The target is FlgC, a protein of the rod in the bacterial flagellar basal body. Its site consists of helices that expose leucine, valine and methionine side chains, bordered by polar residues, loops and a short stretch of strand.

Target sequence: MSMIKGFGILSSGMSAQRARLDLVGSNLANANTTRTQEGGPYQRRVAVFEAQGADDEPAGVSLSEVRLDQNPGPMVYDPSHPDADADGMVHMPNVNVVEEMVDMMTAARSFEANTQAFQTLRDMVAQAINIGR

The binder is an antibody Fv, which starts as: VH: EVQLVQSGPELKKPGASVKVSCKASGYDFTESLLNWVRQAPGQGLEWMGWILVGLSKPTYADDFKGRFVFSLDTSVSTAYLQISSLKAEDTAVYYCERMFGPYNWGQGTLVTVSS VL: DIQVTQSPSSLSASVGDRVTITCITSTDFVFILNWYQQKPGKVPKLLISGVSNLQPGVPSRFSGSGSGTDFTLTISSLQPEDVATYYCLQWLVFGSTFGQGTKVEIK

Predicted complex (target, then binder):
């Protein structure tokens, strides 16, 4: 694998994990959003990634879509809530805090590891250039 | 409907220990993250750390690693903050906060440390 | 270490004025930026989650914006009941940091 190709694969992995982190962060920040501009509670976002390049010549990974999780969220009895229905129930986002936190911690660890690998490869290339002078 | 009820005020001498409780109701306790926040008299809010209840996993701010311990009793939906070797500078109101989902604050627990 | 710089530390304004409070983070890896209000003698209250998500029951004169390292809470028309100290909270996966607070008063 060439050093230039190695940078491409690592860079796309860092971008993918950053995109995953941003969506998980948005899900967590909206775990209490009972009414969106589209109406109804916030729906959990799921990032879908696809591998780029050929099977025998990988070139990285890219974000192919952001999908909405269609599963219903929990209902909470709060008749004084502005978004309560006729039965006094508030329809909450379908965001499970523990699951999102686990996903976020996993993605953050992967992002940190990719960042360290990228810095190491950059340093190796810089050293090689200096030696060749 | 979500409620966090904290234990009452404490008056302690330096060197003693205190355990502040935070009892949750109105939601699934195990699907939450609880912050512990300190506010010394006349001062701003200071994040002490959190506990991810479902995993019983605490995370502490750097200044609160050591004498401060977060724990749980999920059978009674209660989180605890234990402070050992109390110092005068520990005098503050201590809050628990549910973060994410329906946010809510406990009413605060005043801990006073004086000789 | 992760730092949050909140400005100004205090301000006085007239009823009806537009008020702006700023938080500058030390990193652009901020995952969640929240704004809290604490009225004198009261417990803190969440106003805005995730930069701009206004919480239920919070008046629409409050708004949040920002990206990267620069974040802003705006009160479009200050009211007497908005006298409080306002805090931003920078939340990262591995920890959180409050800004030092901004005390808002009426002239």
């Amino acid at each position: 694998m060439s050093m230039i190709k190695g940078f491409g694969i690592l860079s796309s992995g860092m971008s993918a994990q950053r995109a995953r982190l941003d969506l998980v962060g948005s899900n967590l920040a909206n775990a209490n959003t009972t009414r969106t501009q589209e109406g109804g509670p916030y729906q959990r976002r799921v990032a879908v990634f696809e591998a780029q390049g050929a099977d025998d010549e990988p070139a990285g990974v890219s974000l192919s879509e952001v999908r909405l999780d269609q599963n219903p969220g929990p209902m909470v009895y709060d008749p004084s809530h502005p978004d309560a229905d006729a039965d006094g129930m508030v329809h909450m986002p379908n965001v499970n805090v523990v699951e999102e936190m686990v996903d976020m911690m996993t993605a953050a660890r992967s992002f940190e590891a990719n960042t360290q690998a990228f810095q190491t490869l950059r340093d190796m290339v810089a050293q090689a250039i200096n030696i060749g002078r | 409907e979500v409620q966090l009820v904290q234990s009452g005020p404490e008056l302690k001498k330096p060197g003693a220990s205190v355990k502040v409780s935070c009892k949750a109701s109105g939601y699934d306790f195990t699907e939450s993250l609880l912050n512990w926040v300190r506010q010394a008299p006349g001062q701003g809010l200071e994040w002490m750390g959190w506990i991810l209840v479902g995993l019983s996993k605490p995370t502490y701010a750097d200044d609160f690693k050591g004498r401060f311990v977060f724990s749980l009793d999920t059978s009674v939906s209660t989180a605890y903050l234990q402070i050992s070797s109390l110092k005068a500078e520990d005098t503050a109101v201590y809050y628990c906060e549910r973060m994410f989902g329906p946010y809510n604050w406990g009413q605060g627990t005043l801990v006073t440390v004086s000789s | 270490d992760i730092q949050v710089t909140q400005s100004p530390s205090s301000l006085s304004a007239s009823v009806g004025d537009r008020v702006t409070i700023t938080c500058i983070t030390s990193t652009d890896f901020v995952f969640i930026l929240n704004w809290y209000q604490q009225k004198p003698g009261k417990v803190p209250k969440l106003l805005i989650s995730g930069v701009s998500n206004l919480q239920p029951g919070v008046p629409s004169r409050f708004s949040g914006s920002g990206s990267g390292t620069d974040f802003t809470l705006t009160i479009s028309s200050l009211q007497p009941e908005d006298v409080a100290t306002y805090y931003c909270l920078q939340w990262l996966v591995f920890g959180s940091t409050f800004g030092q607070g901004t005390k808002v008063e009426i002239k």

Binder residues carry H: for the heavy chain or L: for the light chain, and residues without a prefix belong to the target. Numbering is sequential along each chain. Every structure described here, and every gain, loss or tie, is a computed estimate rather than a measurement.

At the start, H:L33, H:L52 and H:F100 join L:W91, L:V93 and L:F94 in covering a hydrophobic patch made of L28, V97, M101, M104, M105 and A108. Beside it, L:S49, L:N53 and L:Q55 hydrogen-bond to the A29 backbone, N30 and N32, respectively. Each mutant is made from and compared with the baseline, meaning the best design so far.

Swapping L to I at position H:55 and D to S at position L:28 appears inconsequential for predicted binding. In CDR-H2, the leucine only grazes V102 and M105, and the isoleucine grazes V102. In CDR-L1, the serine gives up the aspartate's backbone hydrogen bond to R18. Elsewhere, H:W50 settles against M101 and H:L52 against V98, which may offset that loss. Neither swap is kept.

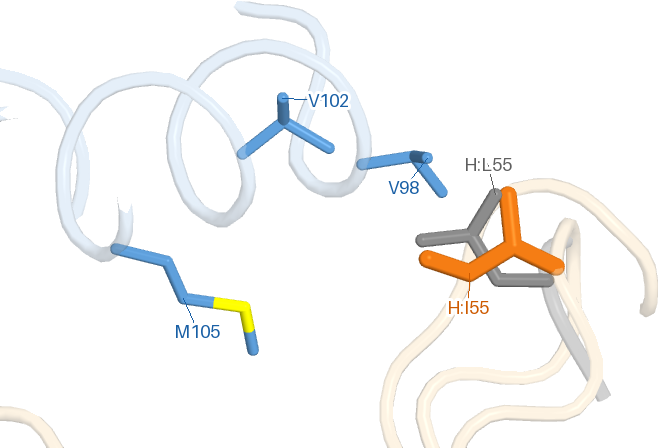
L to I at position H:55 near V98, V102 and M105, with the old side chain gray, the new one orange and target residues blue. In every panel, a dashed line is a polar contact in that particular model; a bond that most other predictions lack is treated as absent in the text.

For the mutant with L to F at position L:92, computed binding surpasses that of the baseline. Neither side chain holds a steady target contact from this CDR-L3 position, so direct packing does not explain the gain. Elsewhere, L:D28 forms a salt bridge with R18, H:L55 meets V98 and H:P102 meets N32, while L:Q55 lets go of N32 and L:P56 of H81. The larger ring may alter how the Fv is seated. The swap is carried forward.

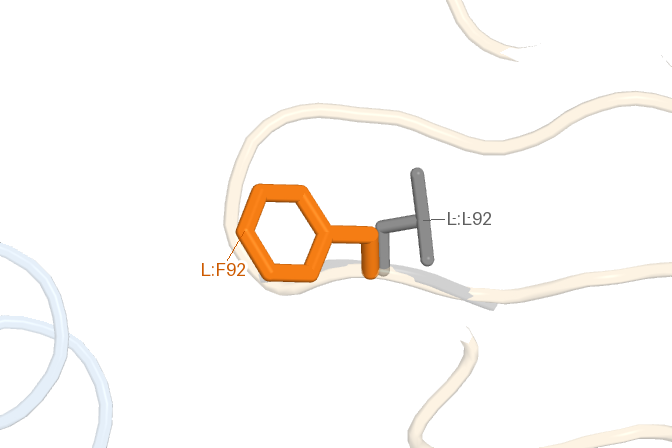
L to F at position L:92, with no target residue close enough to draw.

With V to K at position L:30 and I to T at position L:32, the design is predicted to rank above the baseline as a binder. The valine has no lasting contact, whereas the lysine lies against D22, whose negative charge should suit it. The smaller threonine gives up the isoleucine's packing on G25 and L28. Between them, L:F31 shifts from L21 and M104 toward S26, and on the heavy chain H:L52 gains V98 and H:K57 gains M105. Neither swap can be credited alone, and both enter the baseline.

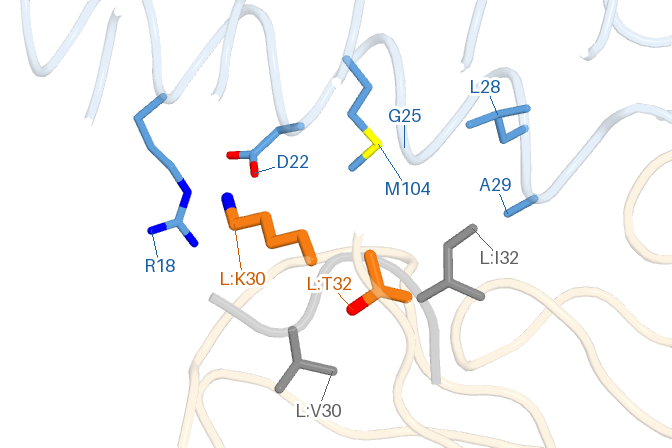
V to K at position L:30 and I to T at position L:32, with R18, D22, G25, L28, A29 and M104.

Changing K to F at position L:30 and F to L at position L:31 appears detrimental to modelled binding. The new phenylalanine does not take over the lysine's contact with D22. The leucine sits against L21 and M104, leaving the stretch of D22, G25 and S26 that the old ring covers. L:F29 picks up F111, but L:N53 loses its hydrogen bond to N30. The added hydrophobic contact may not repay the loss along the polar side of this helix, and the baseline stays.

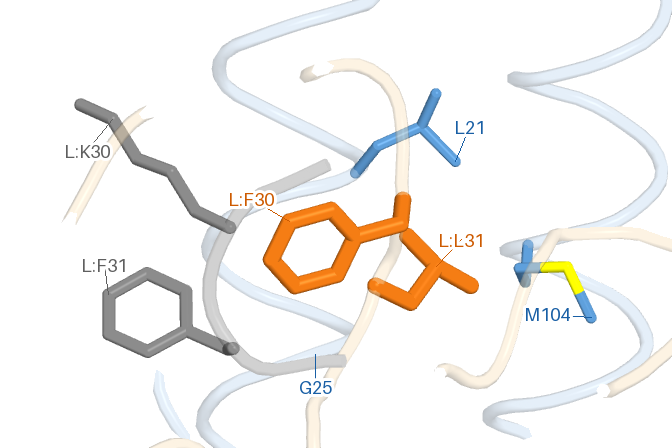
K to F at position L:30 and F to L at position L:31 near L21, G25 and M104, with the old binder laid onto the new pose.

For P to L at position H:102 together with Y to F at position H:103, predicted binding resembles that of the baseline. In CDR-H3, the leucine rests on M92 as the proline does, and the phenylalanine presses on N32, which the tyrosine only brushes. Hydrogen bonds also appear from H:E31 to N96 and from the H:G101 backbone to N32. These additions bring no clear advantage, so the swaps are dropped.

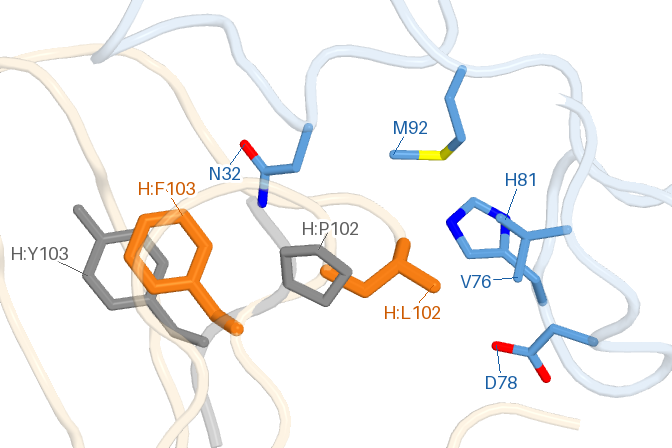
P to L at position H:102 and Y to F at position H:103, with N32, V76, D78, H81 and M92.

With F to Y at position L:29, the design is expected to bind about as well as the baseline. The phenylalanine only skims R18, and the tyrosine has no steady partner. The added hydroxyl seems to find nothing useful at this edge of the site, and the phenylalanine remains.

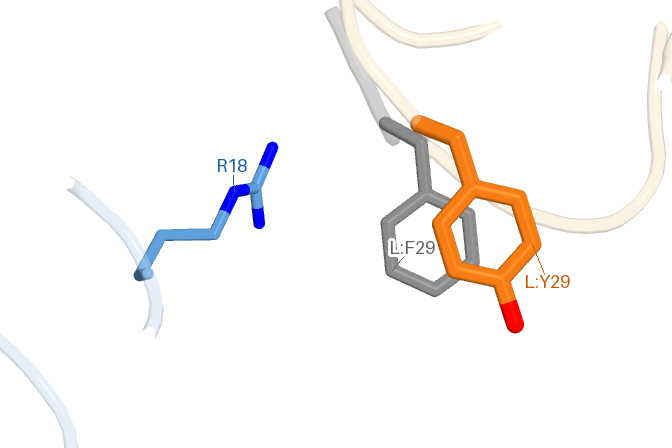
F to Y at position L:29 beside R18.

Swapping G to N at position H:101 appears to make little difference to computed binding. The glycine sits loosely by A31, N32 and V97. The asparagine makes firmer contact with A31, and H:E31 gains a hydrogen bond to N96. There is apparently room for a side chain in this part of CDR-H3, but the swap is not kept.

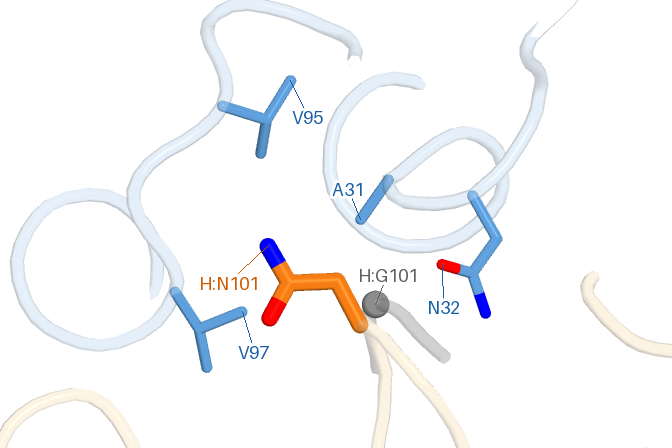
G to N at position H:101, with A31, N32, V95 and V97.

For the mutant with G to R at position H:101, modelled binding is on a par with the baseline. Where the glycine makes only light contact, the arginine lies along A31 and M92 and hydrogen-bonds to the backbones of A31, P93 and V95. H:E31 also engages N96. The cost of stripping water from a long, charged side chain and fixing it in place may cancel what the new bonds provide. The glycine stays.

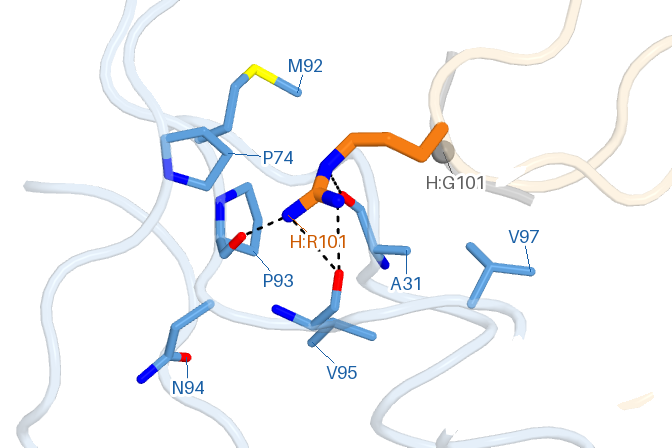
G to R at position H:101, with target residues including A31, M92, P93 and V95.

With M to I at position H:99, the design ranks alongside the baseline in predicted binding. Both side chains just reach V97 from the base of CDR-H3. Exchanging a flexible hydrophobic residue for a branched one probably matters little with so slight a contact, and the baseline is unchanged.

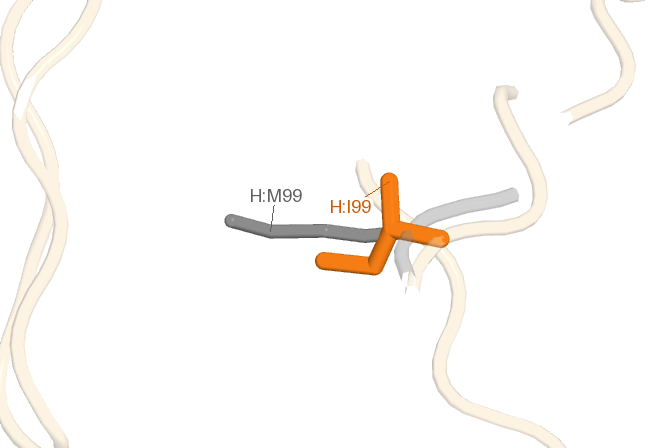
M to I at position H:99, with no target residue near enough to show.

Combining E to S at position H:31 with K to F at position L:30 appears strongly detrimental to predicted binding. In CDR-H1, the glutamate lightly touches N96, V97 and V98, and the serine retains only the valines. At L:30 the D22 contact disappears. L:F31 also leaves S26 and L:V93 trades M105 for A108, while L:F29 gains F111 and L:W91 gains M101. Both mutants with phenylalanine at L:30 fare worse, which suggests that the ring is a poor substitute for lysine near D22, although neither isolates it. The swaps are discarded.

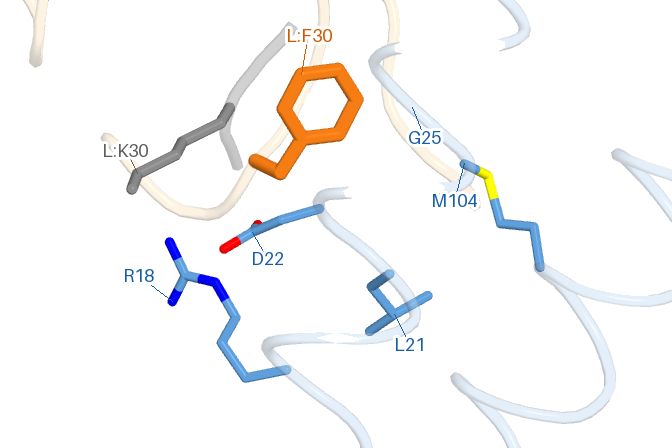
K to F at position L:30, with R18, L21, D22, G25 and M104.

For F to V at position H:100, computed binding is similar to that of the baseline. The valine packs against L28 and V97 as the ring does, so a smaller hydrophobic side chain seems able to serve here. L:W91 gains M101, while L:K30 parts from D22 and L:N53 from N30. Those last contacts can evidently go without a net penalty in this setting. The phenylalanine is retained.

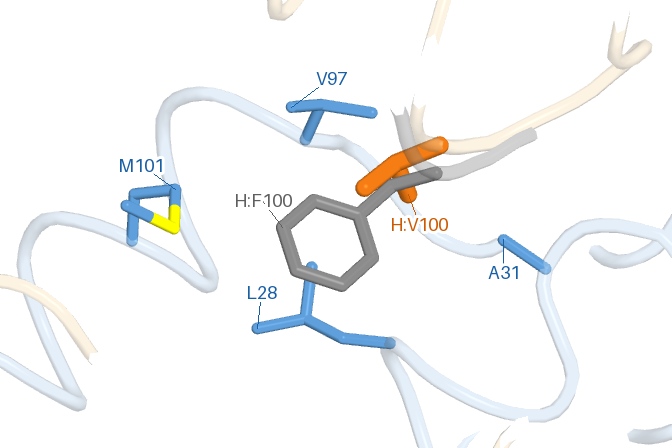
F to V at position H:100, with L28, A31, V97 and M101.

With E to R at position H:31, the design is predicted to outrank the baseline as a binder. The arginine lies against N96, which the glutamate only grazes. Further off, H:V2 and H:Y27 close onto V76 in the target's strand, and H:Y103 onto N32. The arginine forms no salt bridge with the target, so the gain may owe more to this broader seating of the heavy chain than to charge. This mutant becomes the baseline.

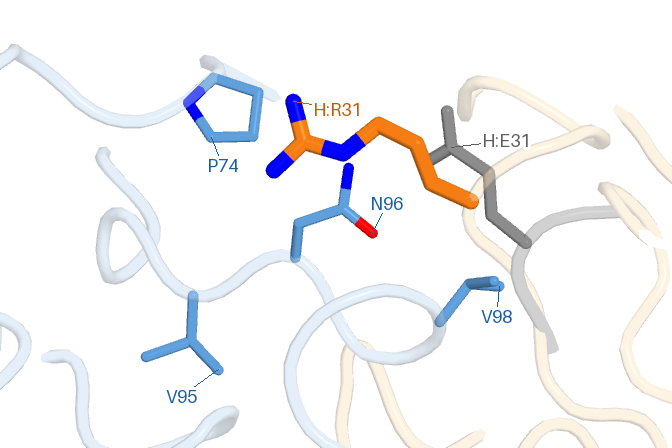
E to R at position H:31, with P74, V95, N96 and V98.

Swapping D to N at position H:28 and G to S at position L:95 appears to weaken modelled binding. Neither position has a steady target contact before or after. However, H:V2 and H:Y27 come away from V76 and H:R31 from N96, while L:F94 gains M105. The effect is presumably indirect, perhaps through loop shape, and cannot be assigned to either swap. The mutant is set aside.

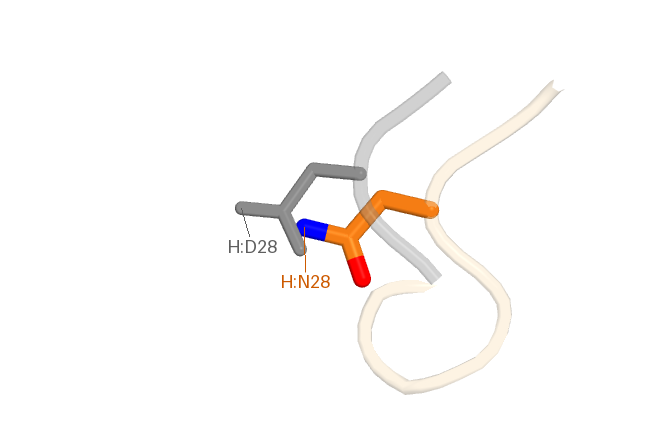
D to N at position H:28, with no target residue close enough to draw.

For F to Q at position H:100, G to H at position H:101 and F to Y at position L:92, predicted binding trails far behind the baseline. In the baseline, H:F100 nestles among L28, V97 and M101 and pairs its backbone with that of N32, and H:G101 sits lightly beside it. L:F92 by now contacts L21, M104 and A108. The mutant cannot be placed reliably on the target, so its contacts are unknown. Putting polar groups into both hydrophobic spots is a plausible cause, though the histidine may contribute. None of the swaps is kept.

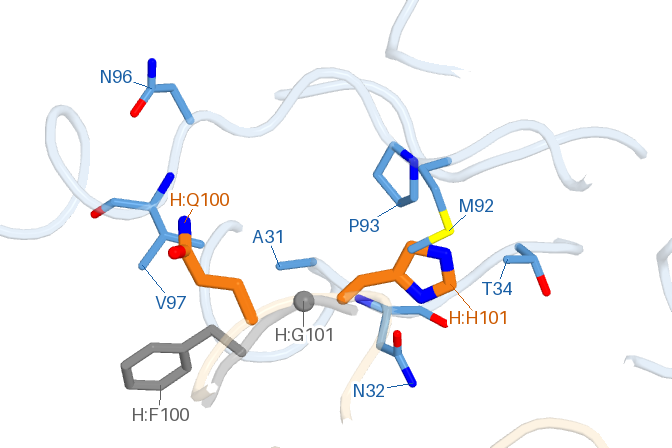
F to Q at position H:100 and G to H at position H:101 near A31, N32, M92 and V97, with the mutant laid onto the earlier design's pose.

With D to N at position H:28, R to E at position H:31 and V to A at position L:51, the design ranks above the baseline in computed binding. H:28 and the CDR-L2 position L:51 have no steady target contact in either form, and the glutamate now rests on N96 as the arginine does. L:F29 gains R18 and L21, L:F31 trades S26 for L21, and L:K30 loses the salt bridge it has with D22 in the baseline. Better coverage of L21 may account for the gain, but no single swap can claim it. All three are carried forward, so neither the arginine at H:31 nor that salt bridge looks essential.

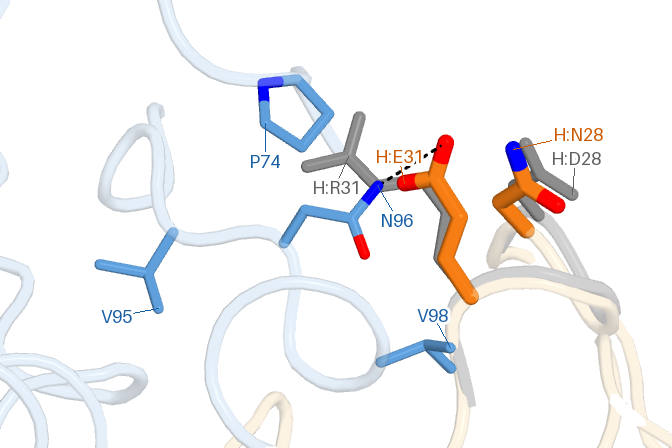
D to N at position H:28 and R to E at position H:31, with P74, V95, N96 and V98.

Changing Y to G at position H:103 appears harmful to predicted binding. The tyrosine leans on N32 and hydrogen-bonds to it through its backbone, and the glycine does neither. H:P102 moves against N32, but the backbone bond between H:F100 and N32 breaks, H:V2 leaves V76 and L:P56 leaves P82. Glycine probably makes the end of CDR-H3 too flexible to hold this arrangement. The tyrosine stays.

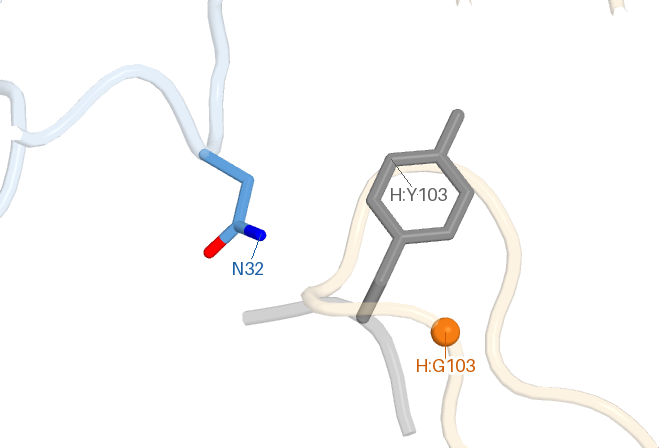
Y to G at position H:103 beside N32.

For the mutant with G to V at position H:26, modelled binding falls short of the baseline. The glycine in CDR-H1 just touches V76, whereas the valine has no steady contact. H:Y27 gains P74, but H:V2 loses V76, H:F100 loses its backbone bond to N32 and H:Y103 no longer packs there. A branched side chain may disfavor the backbone shape that glycine allows and so shift the heavy chain. The swap is rejected.

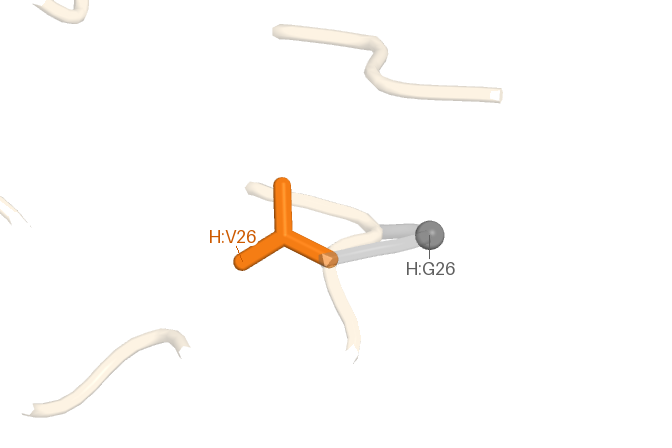
G to V at position H:26, with the old binder laid onto the new pose and no target residue near enough to show.

The best design overall carries D to N at position H:28, V to K at position L:30, I to T at position L:32, V to A at position L:51 and L to F at position L:92, with H:31 back at its original glutamate. It is predicted to bind far better than the start, and its interface is modelled with confidence.

Final sequence: VH: EVQLVQSGPELKKPGASVKVSCKASGYNFTESLLNWVRQAPGQGLEWMGWILVGLSKPTYADDFKGRFVFSLDTSVSTAYLQISSLKAEDTAVYYCERMFGPYNWGQGTLVTVSS VL: DIQVTQSPSSLSASVGDRVTITCITSTDFKFTLNWYQQKPGKVPKLLISGASNLQPGVPSRFSGSGSGTDFTLTISSLQPEDVATYYCLQWFVFGSTFGQGTKVEIK

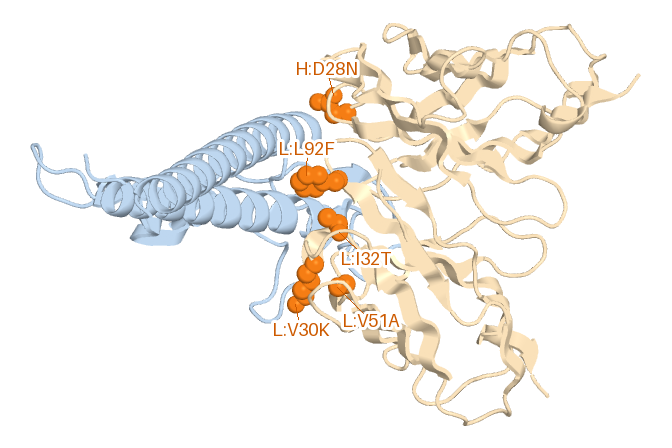
The whole final complex, with the target pale blue, the binder pale orange and the side chains that differ from the start as orange spheres.

Against FlgC, the predictions favor broad hydrophobic coverage of the helices. L:F29, L:F31, L:W91, L:F92 and L:V93 together cover L21, L28, M101, M104, M105 and A108, while H:W50, H:L52 and H:L55 cover V98 and M101. Phenylalanine is preferred to leucine at L:92, and either phenylalanine or valine serves at H:100 against L28 and V97.

Around that core, they favor polar partners for A29, N30 and N32 at L:S49, L:N53 and L:Q55, along with a CDR-H3 backbone bonded to N32 and an aromatic residue at H:103. Glycine at H:26 goes with a heavy-chain N terminus seated on V76 and Y77. A long side chain at H:31 reaches N96, with either charge workable depending on the surrounding sequence. Lysine at L:30 belongs to the better designs even when it does not pair with D22.

The predictions argue against glycine at H:103 and valine at H:26. On the weaker evidence of combined swaps, they also disfavor phenylalanine at L:30 and added polarity at H:100 and L:92. Extra hydrogen bonds from H:101 bring no predicted gain on their own.